# Design review of an antibody Fv against a DUF2004 protein

The site on this DUF2004 domain-containing protein from Dactylosporangium posed a mixed chemical problem. Aromatic and aliphatic side chains from its strands lay beside a helix and a proline-containing loop, interspersed with polar side chains and backbone groups. A binder had to cover the nonpolar surface without leaving buried polar atoms short of hydrogen-bond partners.

Target sequence: MTSNVWETTIECAGRTVAVDLWFNDAPPDAAAQDRVARFTADADEFDRAARRAIREDPVLGEYLEHHVDDLGEEPSDEETFLRRLHLVRIGLYPGEPDRCACFDYTTGRDVTDCLVAVRFDARGAVTGLAMES

Starting Fv: VH: QVQLVQSGAEVKKPGASVKLSCKASGYTLSSYETNWVRQAPGQGLEWIGRIWSGFGLTSYAQKFQGRATLTADESTSTAYMELSSLRSEDTAVYFCARFDLESKIIYASYWGQGTLVTVSS VL: DIQMTQSPSSLSASVGDRVTITCRASQSISNKLNWYQQKPGKAPKLLIYAASRLQSGVPSRFSGSGSGTDFTLTISSLQPEDFATYYCQQSRSMEITFGQGTKVEIK

Co-folded model of the target and the binder:
């Protein structure tokens, strides 16, 4: 199975955010385009939705207790962690309606430091959340 | 038959802006990325940026970030490139090109005929 | 960004000659290297993509080789219509870059 990636950047919440688009050799058709286009067009809206999902995640406190050293120079409570958390990458998967976008967050400088990933389906609903261990 | 037809030559003064058009036929513009490349007299090819209009996504060479703006109008199948704050060094032929993607390789399969932009006082 | 350096900048050759043009990338680009031909007053024309794959309609006297940082375009027997400028182009990074060009002139 051949996967292609197309890369660019957008501005979201006052920051430059990486975008990568994943598809097969066939050019994405109109349905595939429609599935994912709003996640970059309305990125600020989905950033807010993702942040809300992270804040409300029942394991956030426990995660921070176990991973404070991995977060860098200073200890973080939930409020400090959430304040420093910023979007660094949007992954777009137009061929996967149930997991067509992924928003990656970090308190660091770039994508390789991703701490939290939030996944969306084609309706714009959060369908998954992962915190790096 | 894929074809890219570009707008006519432009003469501009330093500090002005120019907006060039590239009309695509024989394919759906939104399904492919459109790239812009320029060539100063007697010089090589220089990439400006690209747009994938179906996703509303653009990418620019760092040299042109903030000066170049790529847009598209799907209803007229036309891509546009606007370059602001023109200088004499921007005198060049500007090409649009459809890039194809196959097995992780991106390459320019089709080119417009080019538009000469002359910037002189 | 990734800088592409072509060699030579120009060359003179006769019809029937074997011509070799090289392109060097400042860092590895795997096989993500394309070759274009451009005649005066015309748009570039794709010859080879993915380092070695011949574009449809391009004569078989054109061939490409290489991977990583060093790439070669070869014309096995130069024809009158082959006098042109040749450019390599990498597509490994988001910022696409071209070599500076190699002008092939009639001797």
């Amino acid at each position: 199975m051949t996967s292609n990636v197309w890369e660019t950047t957008i501005e979201c919440a006052g920051r430059t955010v990486a975008v990568d688009l994943w598809f097969n050799d066939a050019p994405p058709d109109a349905a595939a385009q429609d599935r994912v286009a709003r996640f970059t067009a309305d990125a600020d809206e989905f950033d807010r939705a993702a942040r809300r999902a992270i804040r409300e995640d029942p394991v956030l406190g426990e995660y921070l207790e176990h991973h404070v050293d991995d977060l860098g120079e200073e200890p973080s409570d939930e409020e400090t962690f959430l304040r420093r958390l910023h979007l660094v990458r949007i992954g777009l998967y137009p061929g996967e309606p149930d997991r067509c976008a992924c928003f990656d967050y970090t308190t660091g400088r770039d994508v390789t430091d991703c701490l939290v990933a939030v996944r969306f389906d084609a309706r714009g609903a959060v369908t998954g959340l992962a915190m790096e261990s | 038959q894929v074809q890219l037809v570009q707008s006519g030559a432009e003469v501009k003064k330093p500090g002005a802006s120019v907006k060039l058009s590239c009309k695509a036929s024989g394919y759906t513009l939104s399904s492919y990325e459109t790239n812009w490349v320029r060539q100063a007299p007697g010089q090589g090819l220089e990439w400006i940026g690209r747009i994938w209009s179906g996703f509303g996504l653009t990418s620019y060479a760092q040299k042109f970030q903030g000066r170049a703006t790529l847009t598209a109008d799907e209803s007229t199948s036309t891509a546009y490139m606007e370059l602001s704050s023109l200088r004499s060094e921007d005198t060049a032929v500007y090409f649009c090109a459809r890039f194809d993607l196959e097995s992780k390789i991106i390459y320019a399969s089709y080119w417009g005929q080019g538009t000469l932009v002359t910037v002189s006082s | 960004d990734i800088q592409m350096t072509q060699s030579p900048s120009s060359l003179s050759a006769s019809v029937g000659d074997r011509v070799t043009i090289t392109c060097r990338a400042s860092q590895s680009i795997s096989n993500k290297l394309n070759w274009y031909q451009q005649k005066p007053g015309k748009a570039p024309k794709l010859l080879i993509y993915a380092a070695s794959r011949l574009q449809s309609g391009v004569p078989s006297r054109f061939s490409g080789s290489g991977s990583g940082t060093d790439f070669t375009l070869t014309i096995s027997s130069l024809q009158p219509e082959d006098f042109a400028t040749y450019y390599c182009q990498q597509s490994r990074s988001m910022e696409i870059t071209f070599g500076q060009g190699t002008k092939v002139e009639i001797k």

All structures and binding effects described here were computed, and none was measured experimentally. Residues are numbered sequentially along each chain, not by an antibody numbering scheme. Each mutant was compared with the parent, meaning the best design up to that point.

## The CDR-H2 tip and flanking loops

The first mutant carried heavy-chain Gly54→Asp, at a CDR-H2 position that only grazed target Gln33 and Ala37. The edit was predicted to be severely damaging. The antibody could no longer be placed on the target with confidence, so no new contacts could be assigned. A side chain may have crowded the target helix, or the loop may have needed a backbone conformation that glycine adopts most easily.

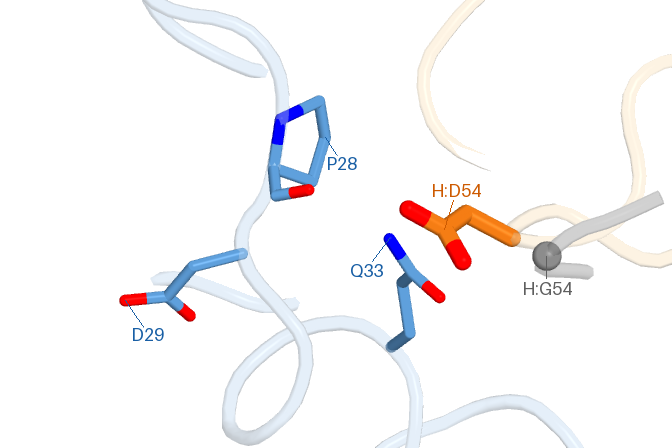
Heavy-chain Gly54→Asp is overlaid on the parent's pose near target Pro28, Asp29 and Gln33, with the old side chain gray, the new one orange and target residues blue. These views use one predicted model apiece and draw its polar contacts as dashes; the discussion ignores those that don't recur across predictions.

In CDR-L3, light-chain Met94→Trp replaced a flexible side chain that rested against target Glu7 and Thr8. This was predicted to be damaging, and methionine stayed. Tryptophan kept the contact with Glu7 but lost Thr8, perhaps because a rigid indole could not follow the strand as methionine did.

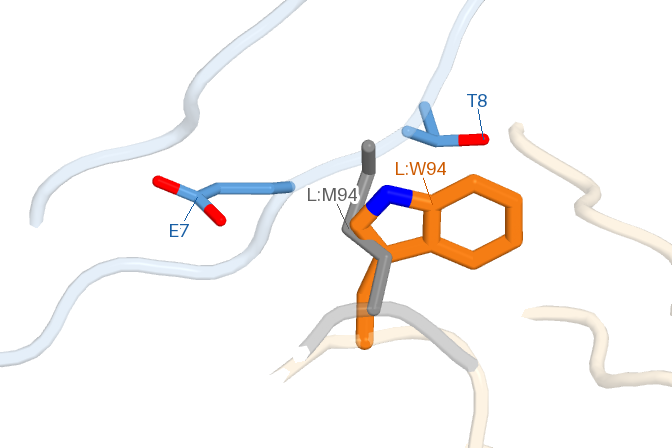
Light-chain Met94→Trp is shown with target Glu7 and Thr8.

Heavy-chain Tyr32→Phe and Phe55→Trp were made together. Tyr32 in CDR-H1 had lain against target Pro27, while Phe55 in CDR-H2 had nestled among target Leu21, Pro28, Gln33 and Val36. The pair was predicted to be highly damaging and gave no reliable model of the complex. Tryptophan may have been too large for that pocket, but the effects of the two edits could not be separated.

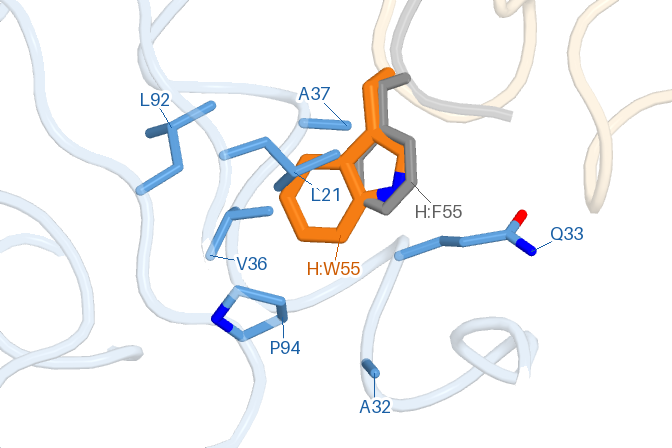
Heavy-chain Phe55→Trp is overlaid on the parent's pose among target Leu21, Ala32, Gln33, Val36, Ala37, Leu92 and Pro94.

Heavy-chain Gly54→Arg put a long, positive side chain where glycine had skimmed target Gln33 and Ala37. It was predicted to be severely damaging, leaving the binding mode uncertain. Since opposite charges had fared alike, space or backbone geometry seemed a likelier cause than electrostatics.

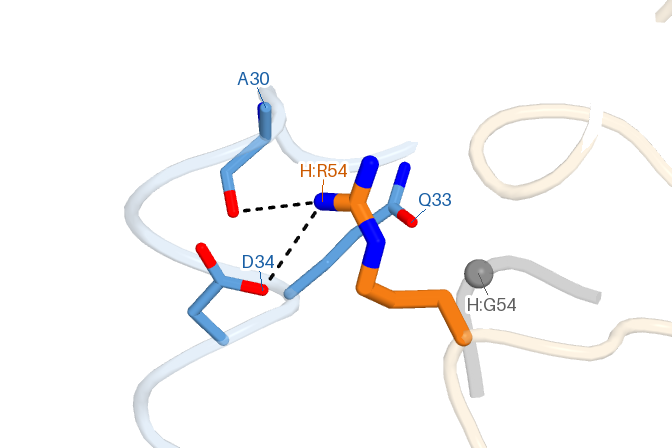
Heavy-chain Gly54→Arg is shown near target Ala30, Gln33 and Asp34.

Heavy-chain Phe55→Tyr added a hydroxyl to the ring that contacted target Leu21, Pro28, Gln33 and Val36. That small addition was predicted to be highly damaging. No dependable pose emerged, but a plausible reading was that the largely nonpolar pocket offered the hydroxyl neither room nor a partner to repay its loss of water.

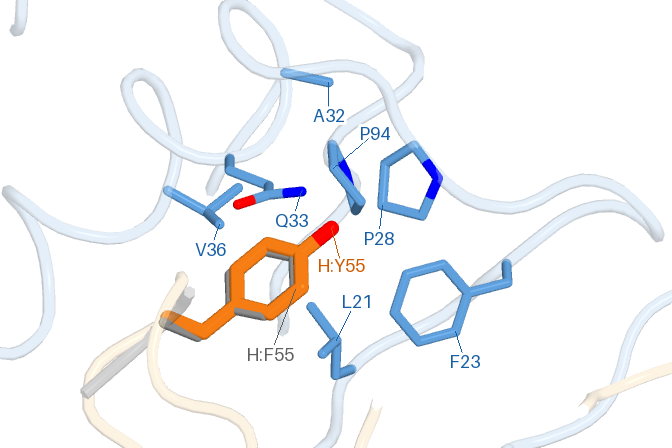
Heavy-chain Phe55→Tyr is shown among target Leu21, Phe23, Pro28, Ala32, Gln33, Val36 and Pro94.

With heavy-chain Gly54→Tyr, an uncharged aromatic residue replaced the glycine at the fringe of target Gln33 and Ala37. The effect was predicted to be severely damaging, and the complex could not be modelled confidently. Charge was evidently not needed for the penalty, which again suggested crowding or loop strain. The starting design remained the parent.

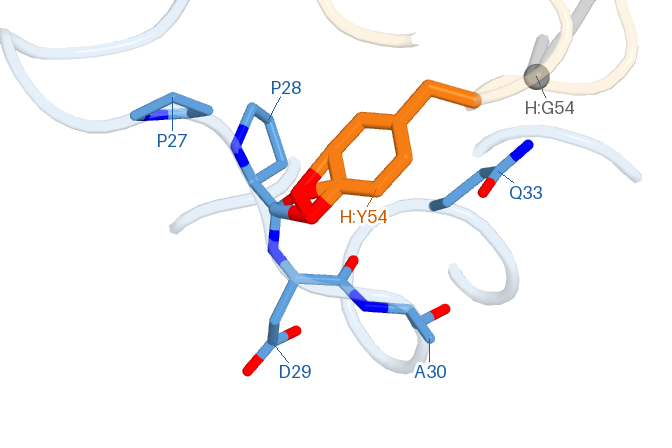
Heavy-chain Gly54→Tyr is shown near target Pro27, Pro28, Asp29, Ala30 and Gln33.

## Around target Trp6 and Pro27

Heavy-chain Glu33→Asp shortened a CDR-H1 carboxylate that both hydrogen-bonded to target Trp6 and lay against it. The edit was predicted to be advantageous, and this mutant became the parent. Aspartate made the same kinds of contact, so these alone did not explain the gain. With one fewer methylene, it may have held the hydrogen bond at a smaller cost in conformational freedom.

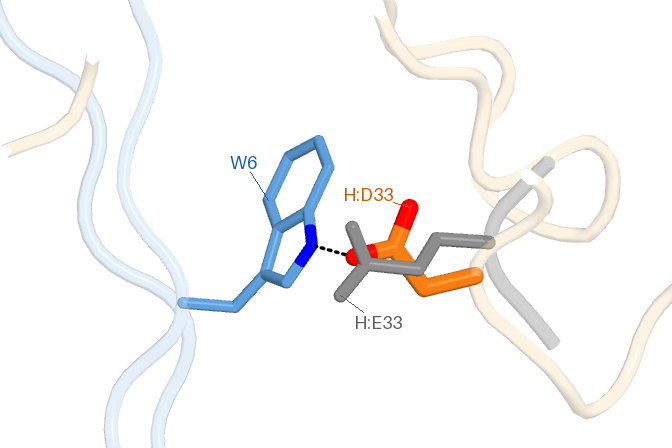
Heavy-chain Glu33→Asp is shown with target Trp6.

Nearby, heavy-chain Ser31→Gly removed a side chain that lightly touched target Pro27, Pro28 and Gln33. Its removal was predicted to be damaging. Glycine stayed in faint contact with Pro27 and Gln33, but in CDR-H3, heavy-chain Leu101 lost its packing against target Trp6 and heavy-chain Ser103 lost its backbone hydrogen bond to target Asp25. A more flexible CDR-H1 may have altered how the neighbouring loop was seated.

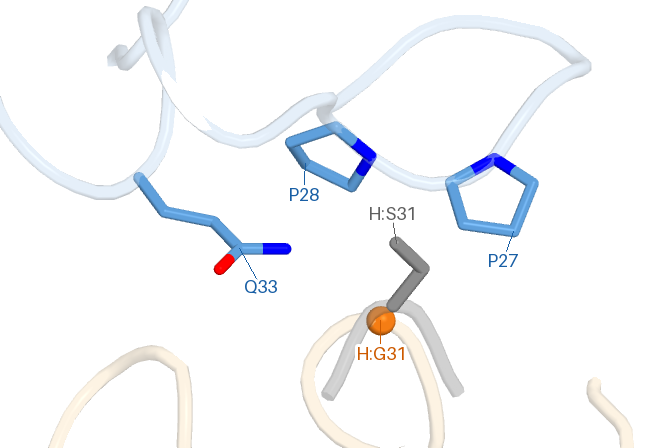
Heavy-chain Ser31→Gly is shown with target Pro27, Pro28 and Gln33.

Heavy-chain Arg50→Gly deleted a CDR-H2 side chain that lay against target Trp6 and hydrogen-bonded to the backbone of target Glu7. This mutant was predicted to be highly damaging. Glycine made no persistent contact with the target, and the backbone bond from heavy-chain Ser103 to target Asp25 also disappeared. Arginine probably suited the position because it could cover an aromatic ring while donating a hydrogen bond to a backbone carbonyl.

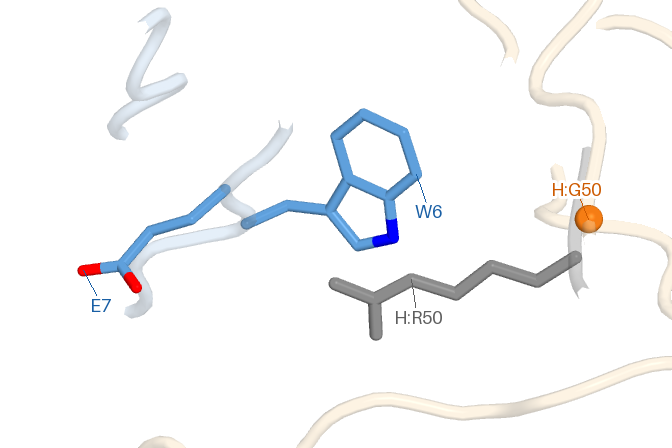
Heavy-chain Arg50→Gly is shown with target Trp6 and Glu7.

Heavy-chain Tyr32→Leu exchanged the ring resting on target Pro27 for a branched aliphatic group. The exchange was predicted to be damaging. Leucine only brushed Pro27, heavy-chain Leu101 came away from target Trp6, and heavy-chain Ser103 lost its backbone bonds to target Asn4 and Asp25. Proline stacks well against aromatic faces, so a flat ring probably mattered more here than hydrophobicity alone.

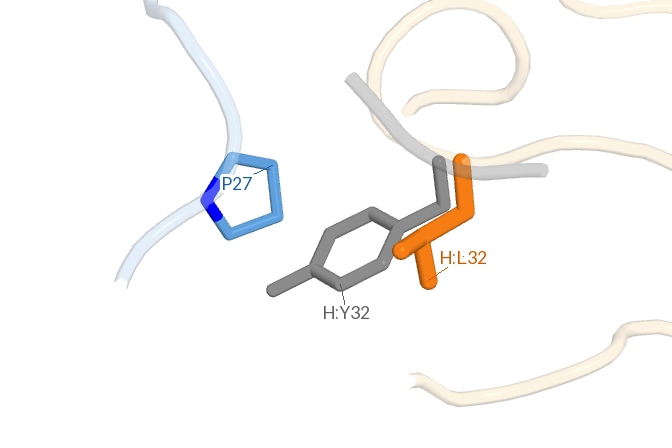
Heavy-chain Tyr32→Leu is shown with target Pro27.

## Along the target helix

Heavy-chain Gly54→Thr introduced a small, neutral side chain where glycine had made marginal contact with target Gln33 and Ala37. It was predicted to be severely damaging, with no trustworthy placement of the antibody. Threonine's β-branch restricts the backbone, and its failure alongside aspartate, arginine and tyrosine suggested that the loop relied on glycine's minimal size or conformational range.

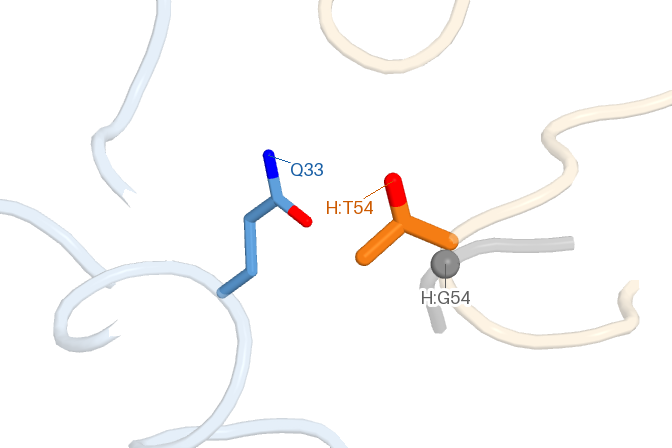
Heavy-chain Gly54→Thr is shown beside target Gln33.

Heavy-chain Phe55→Asp substituted a carboxylate for the ring, which in this parent contacted target Pro94 as well as Leu21, Pro28, Gln33 and Val36. The substitution was predicted to be highly damaging, and the pose became uncertain. Aspartate would probably have underfilled the pocket while bringing charge into nonpolar surroundings. Taken with the tyrosine mutant, this pointed to a need for a closely fitting hydrophobic group.

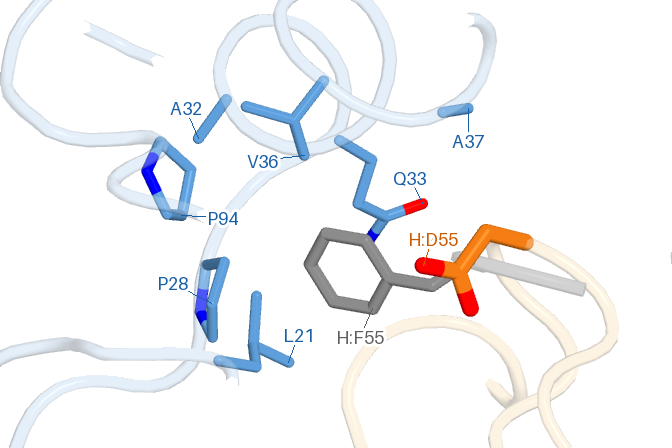
Heavy-chain Phe55→Asp is overlaid on the parent's pose among target Leu21, Pro28, Ala32, Gln33, Val36, Ala37 and Pro94.

Heavy-chain Ser30→His enlarged a CDR-H1 residue whose backbone hydrogen-bonded to target Gln33. This edit was predicted to be damaging. Histidine lost that bond and only grazed target Ala30 and Gln33. Heavy-chain Trp52 gained contact with target Pro27, but heavy-chain Leu101 lost target Trp6, and heavy-chain Ser103 lost its backbone bonds to target Asn4 and Asp25. The added bulk may have shifted the antibody at the expense of CDR-H3. The parent still carried only heavy-chain Glu33→Asp.

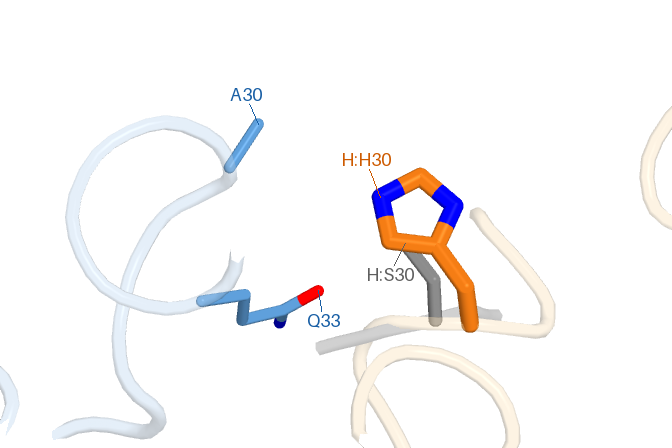
Heavy-chain Ser30→His is shown with target Ala30 and Gln33.

## The aromatic patch and adjoining strand

Heavy-chain Tyr32→His and Trp52→Phe made two rings smaller at once. Tyr32 had contacted target Pro27, and Trp52 in CDR-H2 had covered target Trp6, Leu21, Phe23 and Pro28. Together the edits were predicted to be advantageous, and both were carried forward. Each new ring kept its predecessor's partners, so the contacts offered no clear explanation. Smaller rings may have fitted with less strain, though neither edit could be credited individually.

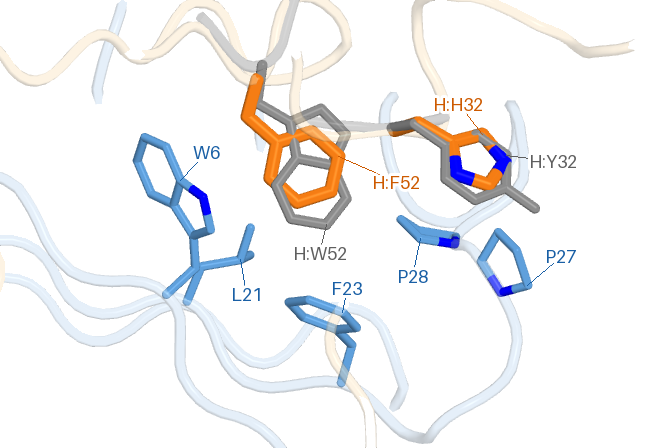
Heavy-chain Trp52→Phe and Tyr32→His are shown with target Trp6, Leu21, Phe23, Pro27 and Pro28.

Heavy-chain Thr58→His changed a CDR-H2 residue that hydrogen-bonded through its backbone to target Thr8. Histidine was predicted to be advantageous and joined the parent. The backbone bond persisted and no new contact appeared, leaving the cause unresolved. An effect on the local conformation of CDR-H2 was one possibility.

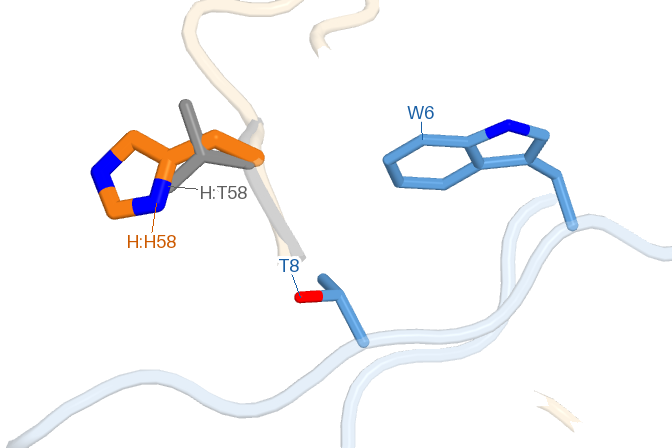
Heavy-chain Thr58→His is shown with target Trp6 and Thr8.

Heavy-chain Arg50→Leu was combined with heavy-chain Ser59→Ala. Arg50 had engaged target Trp6 and the backbone of Glu7, whereas Ser59, also in CDR-H2, had scarcely reached target Glu7 and Thr8. The combination was predicted to be severely damaging and was not kept. Its binding geometry could not be established. Leucine's inability to supply arginine's hydrogen bond was a likely cause, consistent with the earlier glycine mutant, but a contribution from the alanine could not be excluded.

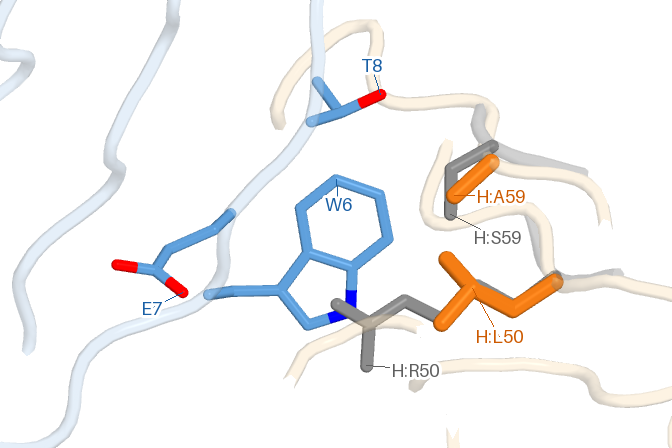
Heavy-chain Arg50→Leu and Ser59→Ala are overlaid on the parent's pose with target Trp6, Glu7 and Thr8.

## The interface as a whole

The best design carried heavy-chain Tyr32→His, Glu33→Asp, Trp52→Phe and Thr58→His, with the light chain unchanged. Relative to the starting Fv, this set was predicted to be strongly advantageous, although confidence in the modelled interface was only moderate.

Final Fv: VH: QVQLVQSGAEVKKPGASVKLSCKASGYTLSSHDTNWVRQAPGQGLEWIGRIFSGFGLHSYAQKFQGRATLTADESTSTAYMELSSLRSEDTAVYFCARFDLESKIIYASYWGQGTLVTVSS VL: DIQMTQSPSSLSASVGDRVTITCRASQSISNKLNWYQQKPGKAPKLLIYAASRLQSGVPSRFSGSGSGTDFTLTISSLQPEDFATYYCQQSRSMEITFGQGTKVEIK

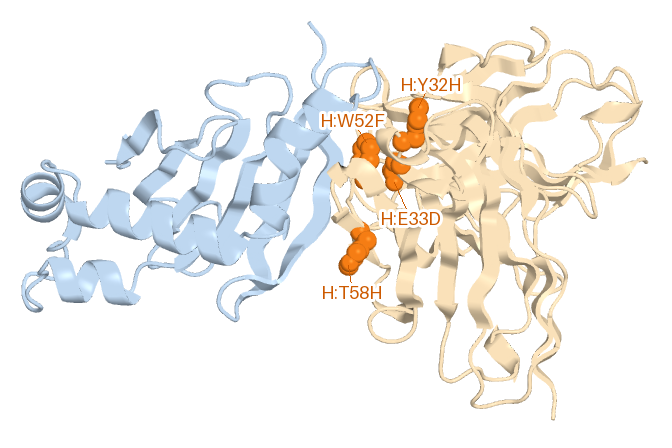
The whole final complex is shown with the target pale blue, the binder pale orange and the side chains that differ from the start as orange spheres.

The predictions favored a heavy-chain interface built around target Trp6 and the neighbouring nonpolar surface. At Trp6, they preferred the short carboxylate of heavy-chain Asp33, together with heavy-chain Arg50, which also reached the target Glu7 backbone. They favored phenylalanine at heavy-chain position 55 for the pocket by target Leu21 and Val36, with glycine before it. Compact rings at heavy-chain positions 32 and 52 did well as a pair, against target Pro27 and the aromatic patch respectively. Histidine was preferred to threonine at heavy-chain position 58, for reasons the contacts did not reveal.

At the rim, the predictions favored flexible light-chain Met94 along target Glu7 and Thr8, and serines at heavy-chain positions 30 and 31, both of which hydrogen-bonded to target Gln33 in the final model. Heavy-chain Leu57 and Leu101 added packing, and heavy-chain Ser103 and Lys104 made backbone bonds to target Asn4, but their side-chain preferences were untested.

Within the heavy chain, the predictions argued most strongly against adding a side chain at Gly54, adding polarity at Phe55 or removing Arg50. They also disfavored losing the ring at position 32 and changing the size of the CDR-H1 serines, since those edits cost modelled contacts as far away as CDR-H3.